# Side-chain replacements in a nanobody against a Pseudomonas ADP-ribosyltransferase

The starting design was a 116-residue nanobody (VHH) set mainly against the β-strands of an ADP-ribosyltransferase from Pseudomonas aeruginosa.

Target sequence: AFEKSGQAEQVVKTFRGTRGGDAFNAVEEGKVGHDDGYLSTSLNPGVARSFGQGTISTVFGRSGIDVSGISNYKKEKEILYNKETDMRVLLSASDEQGVTRRVLEEAA

Starting nanobody: EVKLVESGGGLVQPGGSLRLSCAASGSISIFAVVGWYRQTPGKQRDLVADIIGEDLLNYGDSVKGRFTISRDNTKNTVYLQMNSLKPEDTAVYYCYGVRLSYGAYWGQGTQVTVSS

Numbering runs sequentially along each chain and follows no antibody scheme. The binder's CDR1 rested on target Phe60, its CDR2 reached target Lys13, Phe15, Pro45 and Arg49, and its CDR3 met target Phe60, Leu90, Leu91 and Glu105. Its framework also lay against the target, around Ala93, Glu96 and Arg101.

All structures and binding outcomes here were computed, and none was measured. Each variant was built on, and compared with, the best design so far, termed the incumbent.

## 1. A32L and I52Q

A32L with I52Q was predicted to impair binding severely, and the starting design was retained. Binder Ala32 had touched target Phe60, while binder Ile52 had packed against target Lys13 and Phe15. The variant had no reliable pose, so crowding at 32 and lost hydrophobic packing at 52 remained conjectures.

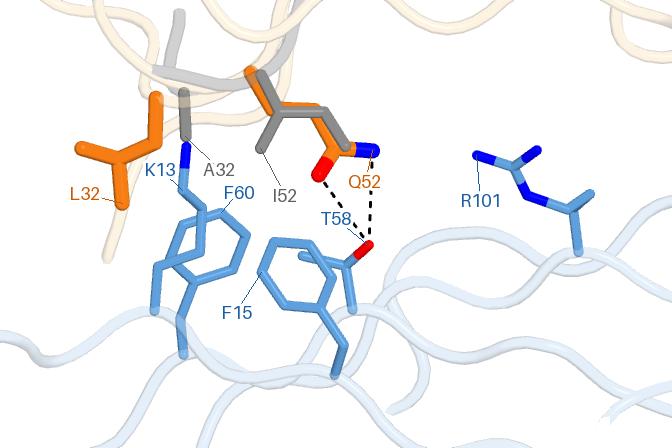
A32L and I52Q near target Lys13, Phe15 and Phe60, with old side chains gray, new ones orange and target residues blue. Here and below, any dashes link polar atoms that lie close in one sampled model; the discussion ignores those that don't recur across predictions.

## 2. A32S and G53D

For the A32S/G53D variant, predicted affinity improved, and it became the incumbent. In CDR1, Ser32 kept the contact with target Phe60. In CDR2, Gly53 had only grazed target Lys13, whereas Asp53 formed a salt bridge with it. Binder Asp50 also paired with target Arg101, although binder Ile52 lost its hold on target Lys13. Charge pairing plausibly helped, but neither replacement was tested alone.

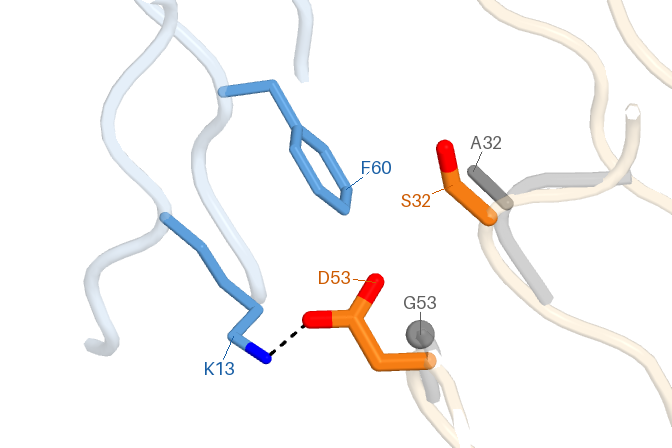
A32S and G53D beside target Lys13 and Phe60.

## 3. S32W and D53Q

Variant S32W/D53Q was predicted to bind about as well as the incumbent, which stayed. Binder Trp32 reached target Val11 as well as Phe60. Binder Gln53 exchanged the salt bridge to target Lys13 for a hydrogen bond and also touched target Phe60. Extra packing may have offset the lost charge pair; evidently position 32 could hold a large residue in this combination.

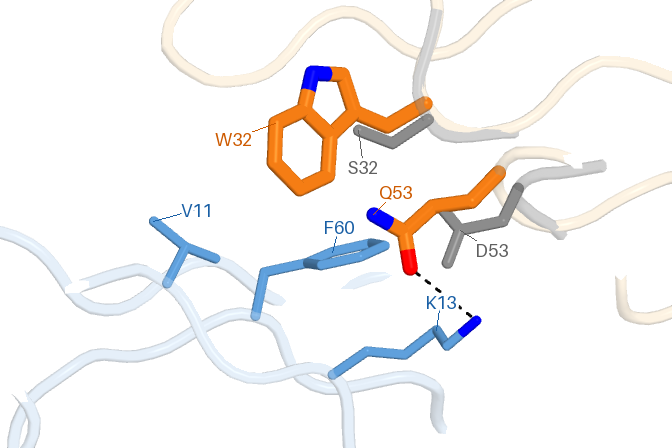
S32W and D53Q with target Val11, Lys13 and Phe60.

## 4. D53W, Y96F and Y102M

D53W, Y96F and Y102M together were predicted to weaken binding and were discarded. Binder Trp53 spread over target Val11, Val12, Lys13 and Phe60, but the salt bridges from binder positions 43, 50 and 53 disappeared. In CDR3, Phe96 still met target Leu91, and position 102 remained unengaged. Here broader packing apparently did not repay the lost charge pairs.

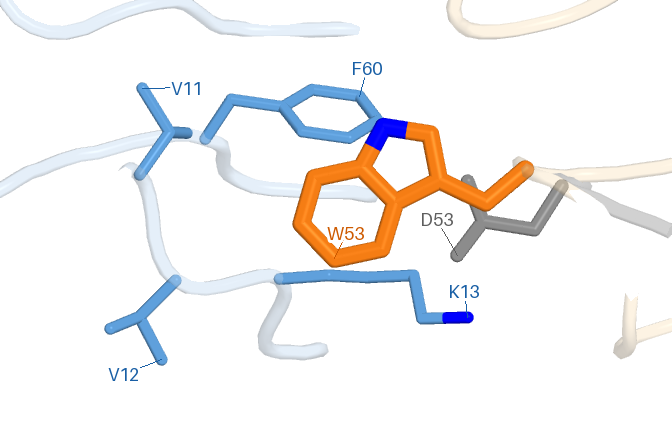
D53W against target Val11, Val12, Lys13 and Phe60.

## 5. L56M and L100Y

For the L56M/L100Y variant, predicted affinity fell steeply, and the incumbent stood. Binder Leu56 had rested on target Phe15 and Pro45, and binder Leu100 on target Phe60 and Glu105. No dependable pose emerged. Tyrosine may have been too bulky for the leucine's place, though methionine could also have been responsible.

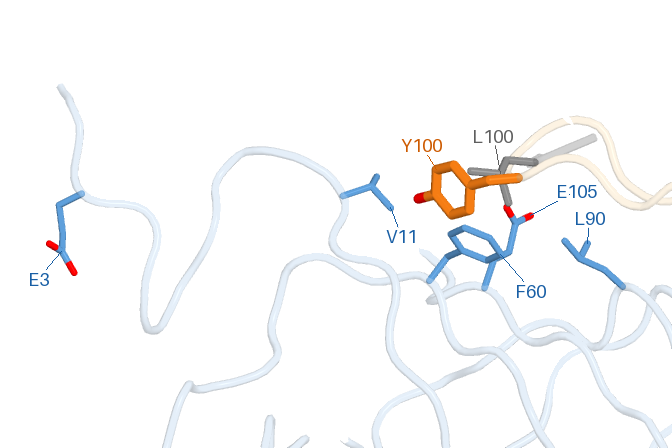
L100Y near target Phe60, Leu90 and Glu105.

## 6. R99G and Y102R

Variant R99G/Y102R brought a predicted loss of affinity and was dropped. Neither CDR3 position touched the target consistently before or afterwards, so the contacts did not explain the result. Glycine may have loosened the loop.

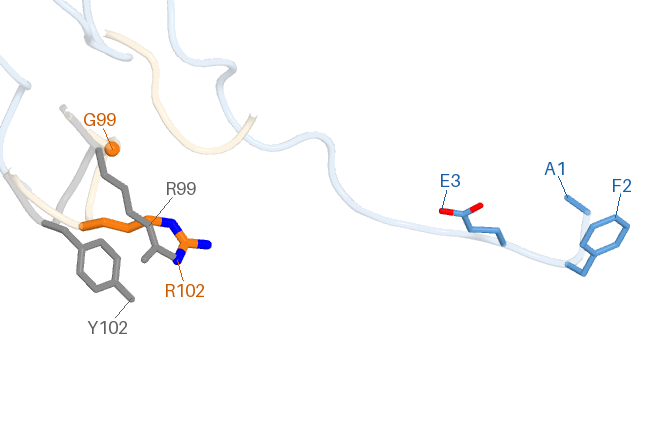
R99G and Y102R with target Ala1, Phe2 and Glu3.

## 7. D53E, R99Y and S101H

D53E, R99Y and S101H were predicted to impair binding and were not kept. Binder Glu53 preserved the salt bridge to target Lys13, and binder position 99 stayed out of contact. Binder His101 retained the backbone hydrogen bond to target Glu105 but lost the one made by the serine hydroxyl, a possible source of the decline.

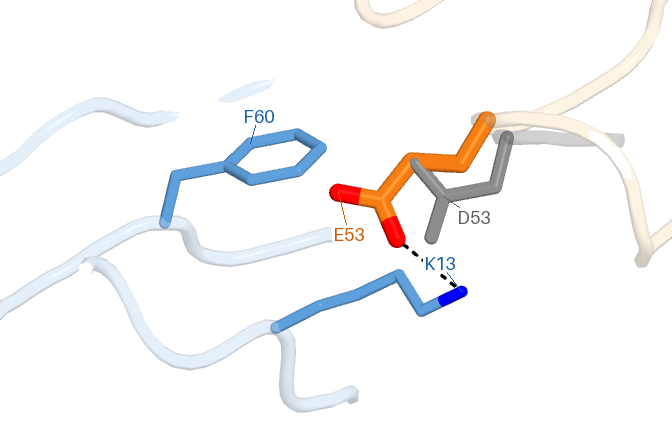
D53E beside target Lys13 and Phe60.

## 8. D53L and Y102W

For the D53L/Y102W variant, computed affinity declined sharply, leaving the incumbent in place. The variant could not be placed with confidence. Leucine could offer target Lys13 neither the charge of binder Asp53 nor a side-chain hydrogen bond. Binder Tyr102 had lacked a stable contact, yet an indirect effect of replacing it could not be excluded.

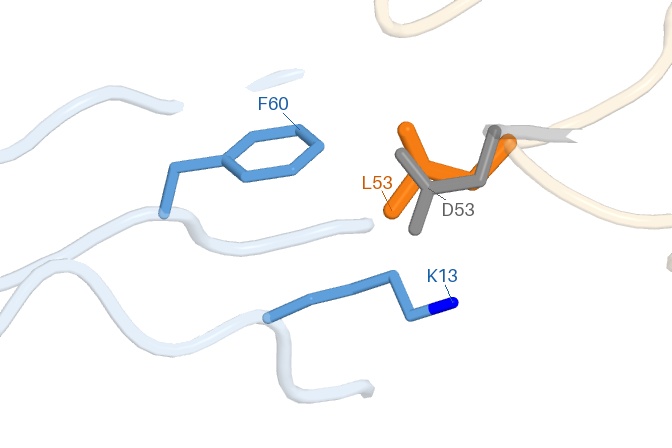
D53L near target Lys13 and Phe60.

## 9. L57Y, L100F and Y102E

Variant L57Y/L100F/Y102E showed a large predicted loss, yielded no reliable pose and was rejected. Of the original binder residues, Leu57 had only brushed target Arg49 and Tyr102 was unengaged, whereas Leu100 had packed on target Phe60 and Glu105. A second aromatic at 100 had thus accompanied a steep decline, suggesting limited room without proving it.

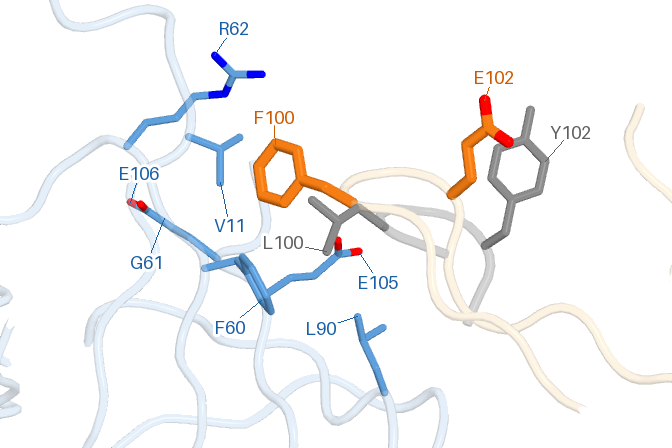
L100F and Y102E near target Phe60, Arg62, Leu90 and Glu105.

## 10. L56I and A104Y

L56I with A104Y was predicted to weaken binding greatly and was set aside. Binder Leu56 had contacted target Phe15 and Pro45, while Ala104 in CDR3 had scarcely reached target Leu90. Without a trustworthy pose, altered branching at 56 could not be distinguished from excess bulk at 104.

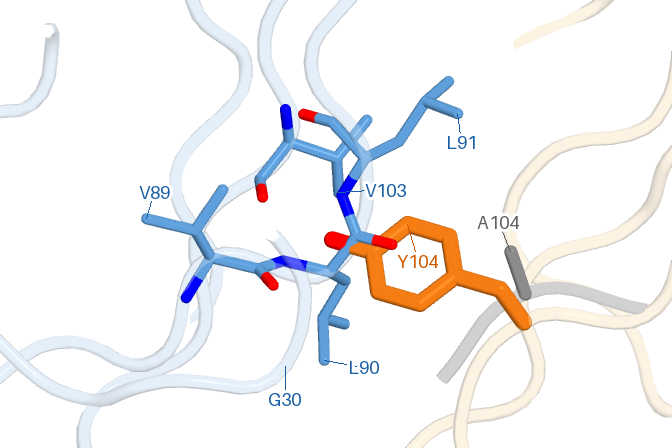
A104Y, laid onto the earlier design's pose, near target Leu90, Leu91 and Val103.

## 11. I52K and Y96D

For the I52K/Y96D variant, predicted affinity dropped markedly, and the incumbent remained. Binder Ile52 had packed against target Thr58, and binder Tyr96 against target Leu91. No convincing pose resulted. Both replacements put charge into packing positions, where shedding water would be costly, and the new lysine may also have been repelled by target Lys13.

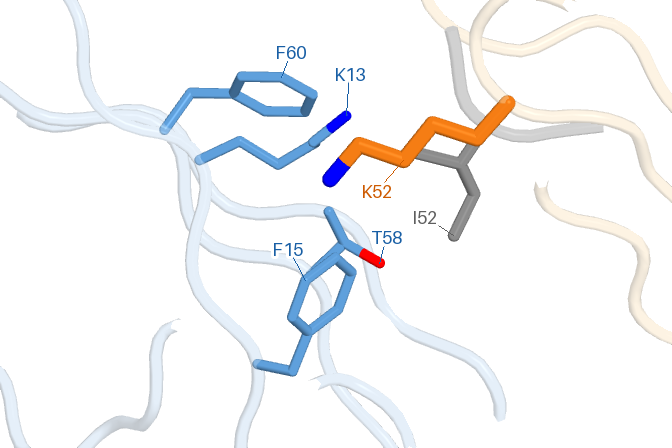
I52K, laid onto the earlier design's pose, near target Lys13, Phe15, Thr58 and Phe60.

## 12. N58F and A104L

Variant N58F/A104L gave a predicted affinity gain and became the incumbent. In CDR2, Asn58 had by then only skimmed target Arg49 and Arg101; Phe58 packed on both and on target Ile56. Binder Leu104 reached target Leu91. Both larger side chains apparently filled underused space, and aromatic rings pack well against arginine. The framework also gained a salt bridge from Arg38 to target Glu96, replacing that of binder Lys43, and a backbone hydrogen bond from Leu47 to target Ser94.

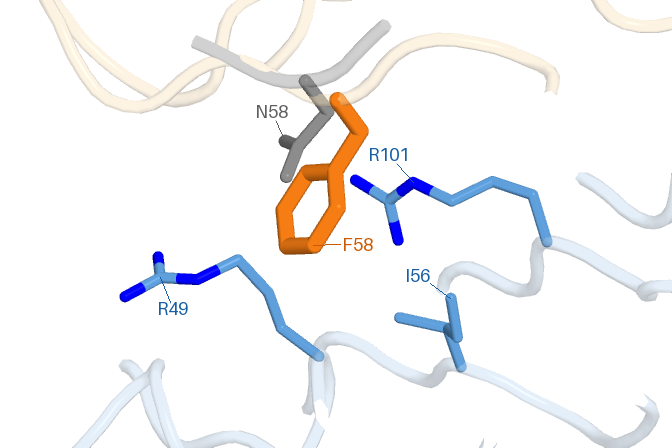
N58F against target Arg49, Ile56 and Arg101.

## 13. L56P, L57F and Y96L

L56P, L57F and Y96L together were predicted to improve binding greatly, and all were carried forward. Binder Pro56 gave up the leucine's contacts with target Phe15 and Pro45. Binder Phe57, at a previously unengaged position, took over both and added target Arg49, Ile56 and Arg101, while binder Phe58 now reached target Asp95. Binder Leu96 kept the contact with target Leu91. Proline may have shaped CDR2 to seat the new ring between target helix and strands, although the contributions were not separated.

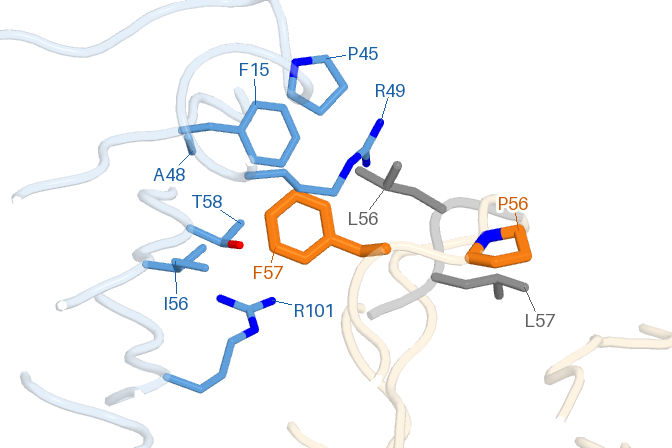
L56P and L57F with target Phe15, Pro45, Arg49, Ile56 and Arg101.

## 14. F58N and L104A

For the F58N/L104A variant, which restored two original residues, predicted affinity declined, so the incumbent was kept. Binder Phe58 had covered target Ile56, Asp95 and Val99, whereas Asn58 made no lasting contact. Binder Ala104 only grazed target Leu91, against which the leucine had packed. The reversal supported the larger residues as a pair.

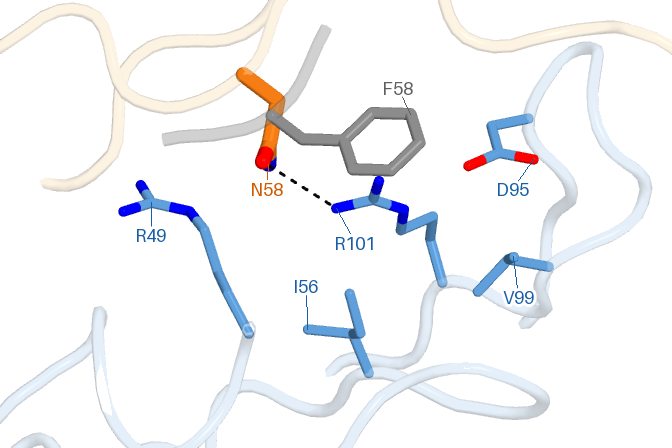
F58N near target Ile56, Asp95 and Val99.

## 15. V33T and D53W

Variant V33T/D53W produced a predicted loss and was not adopted. Binder Val33 had packed on target Phe60, which the more polar threonine hardly touched. Binder Trp53 lay against target Lys13 and Phe60, while the salt bridge to that lysine passed to binder Asp55. Weaker CDR1 packing or a poorly suited tryptophan could each have contributed.

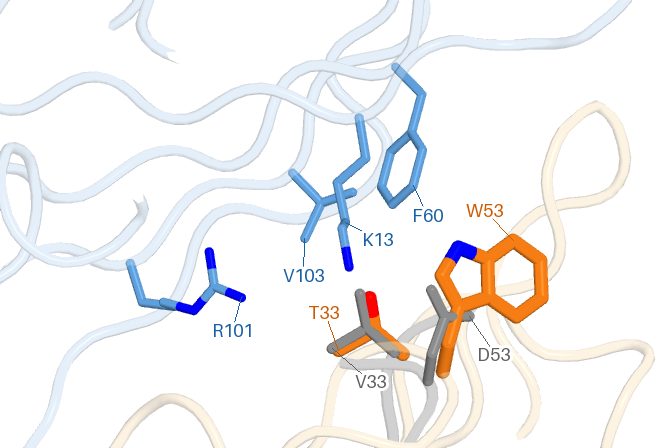
V33T and D53W near target Lys13, Phe60, Arg101 and Val103.

## 16. S32A and V98F

S32A with V98F was predicted to impair binding severely, and the incumbent was retained. Binder Ala32 still touched target Phe60. Binder Phe98 extended the valine's contact with target Leu90 to Leu91, but binder Leu96 and Leu104 both lost that second leucine. The ring plausibly displaced its neighbours, although the change at 32 was not tested separately.

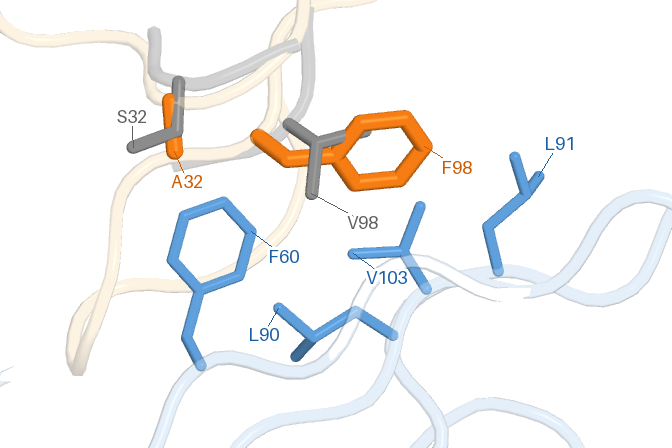
S32A and V98F with target Phe60, Leu90, Leu91 and Val103.

## The final design and the target's preferences

The best design was variant 13, carrying A32S, G53D, L56P, L57F, N58F, Y96L and A104L. Its modelled interface was confident, and its predicted binding far exceeded that of the starting design.

Final nanobody: EVKLVESGGGLVQPGGSLRLSCAASGSISIFSVVGWYRQTPGKQRDLVADIIDEDPFFYGDSVKGRFTISRDNTKNTVYLQMNSLKPEDTAVYYCLGVRLSYGLYWGQGTQVTVSS

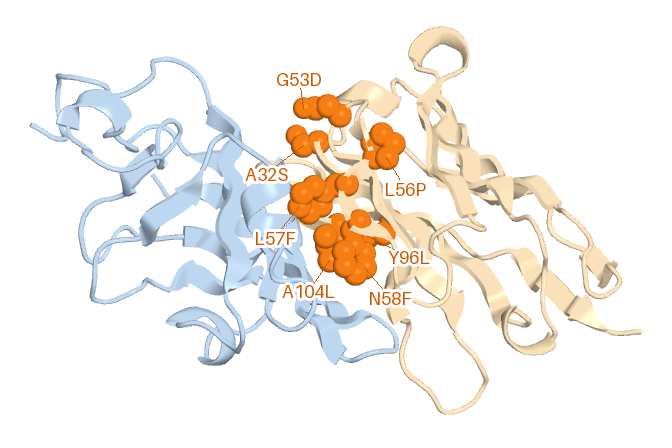
The final complex, with the target pale blue, the binder pale orange and side chains differing from the start as orange spheres.

The predictions favored hydrophobic coverage of the target's strands, flanked by polar pairs. In CDR2, they favored Phe57, preceded by proline, against target Phe15, Pro45, Arg49, Ile56 and Arg101, with Phe58 over target Ile56 and Val99 and Ile52 on target Phe15 and Thr58. Aliphatic residues suited the other patches: binder Val33 and Leu100 on target Phe60, and binder Leu96, Val98 and Leu104 on target Leu90 and Leu91.

Among polar contacts, the preferred design paired binder Asp53 with target Lys13, binder Asp50 with target Arg101, binder Arg38 with target Glu96, and binder Ser101 with target Glu105. Serine served at binder position 32, although tryptophan there was tolerated alongside Gln53.

The predictions disfavored variants with aromatics at binder positions 98, 100 or 104, polar or charged residues at 52, aspartate at 96, leucine or tryptophan at 53, or any tested replacement of Arg99 or Tyr102. Because every variant combined replacements, these preferences were inferred from groups of changes.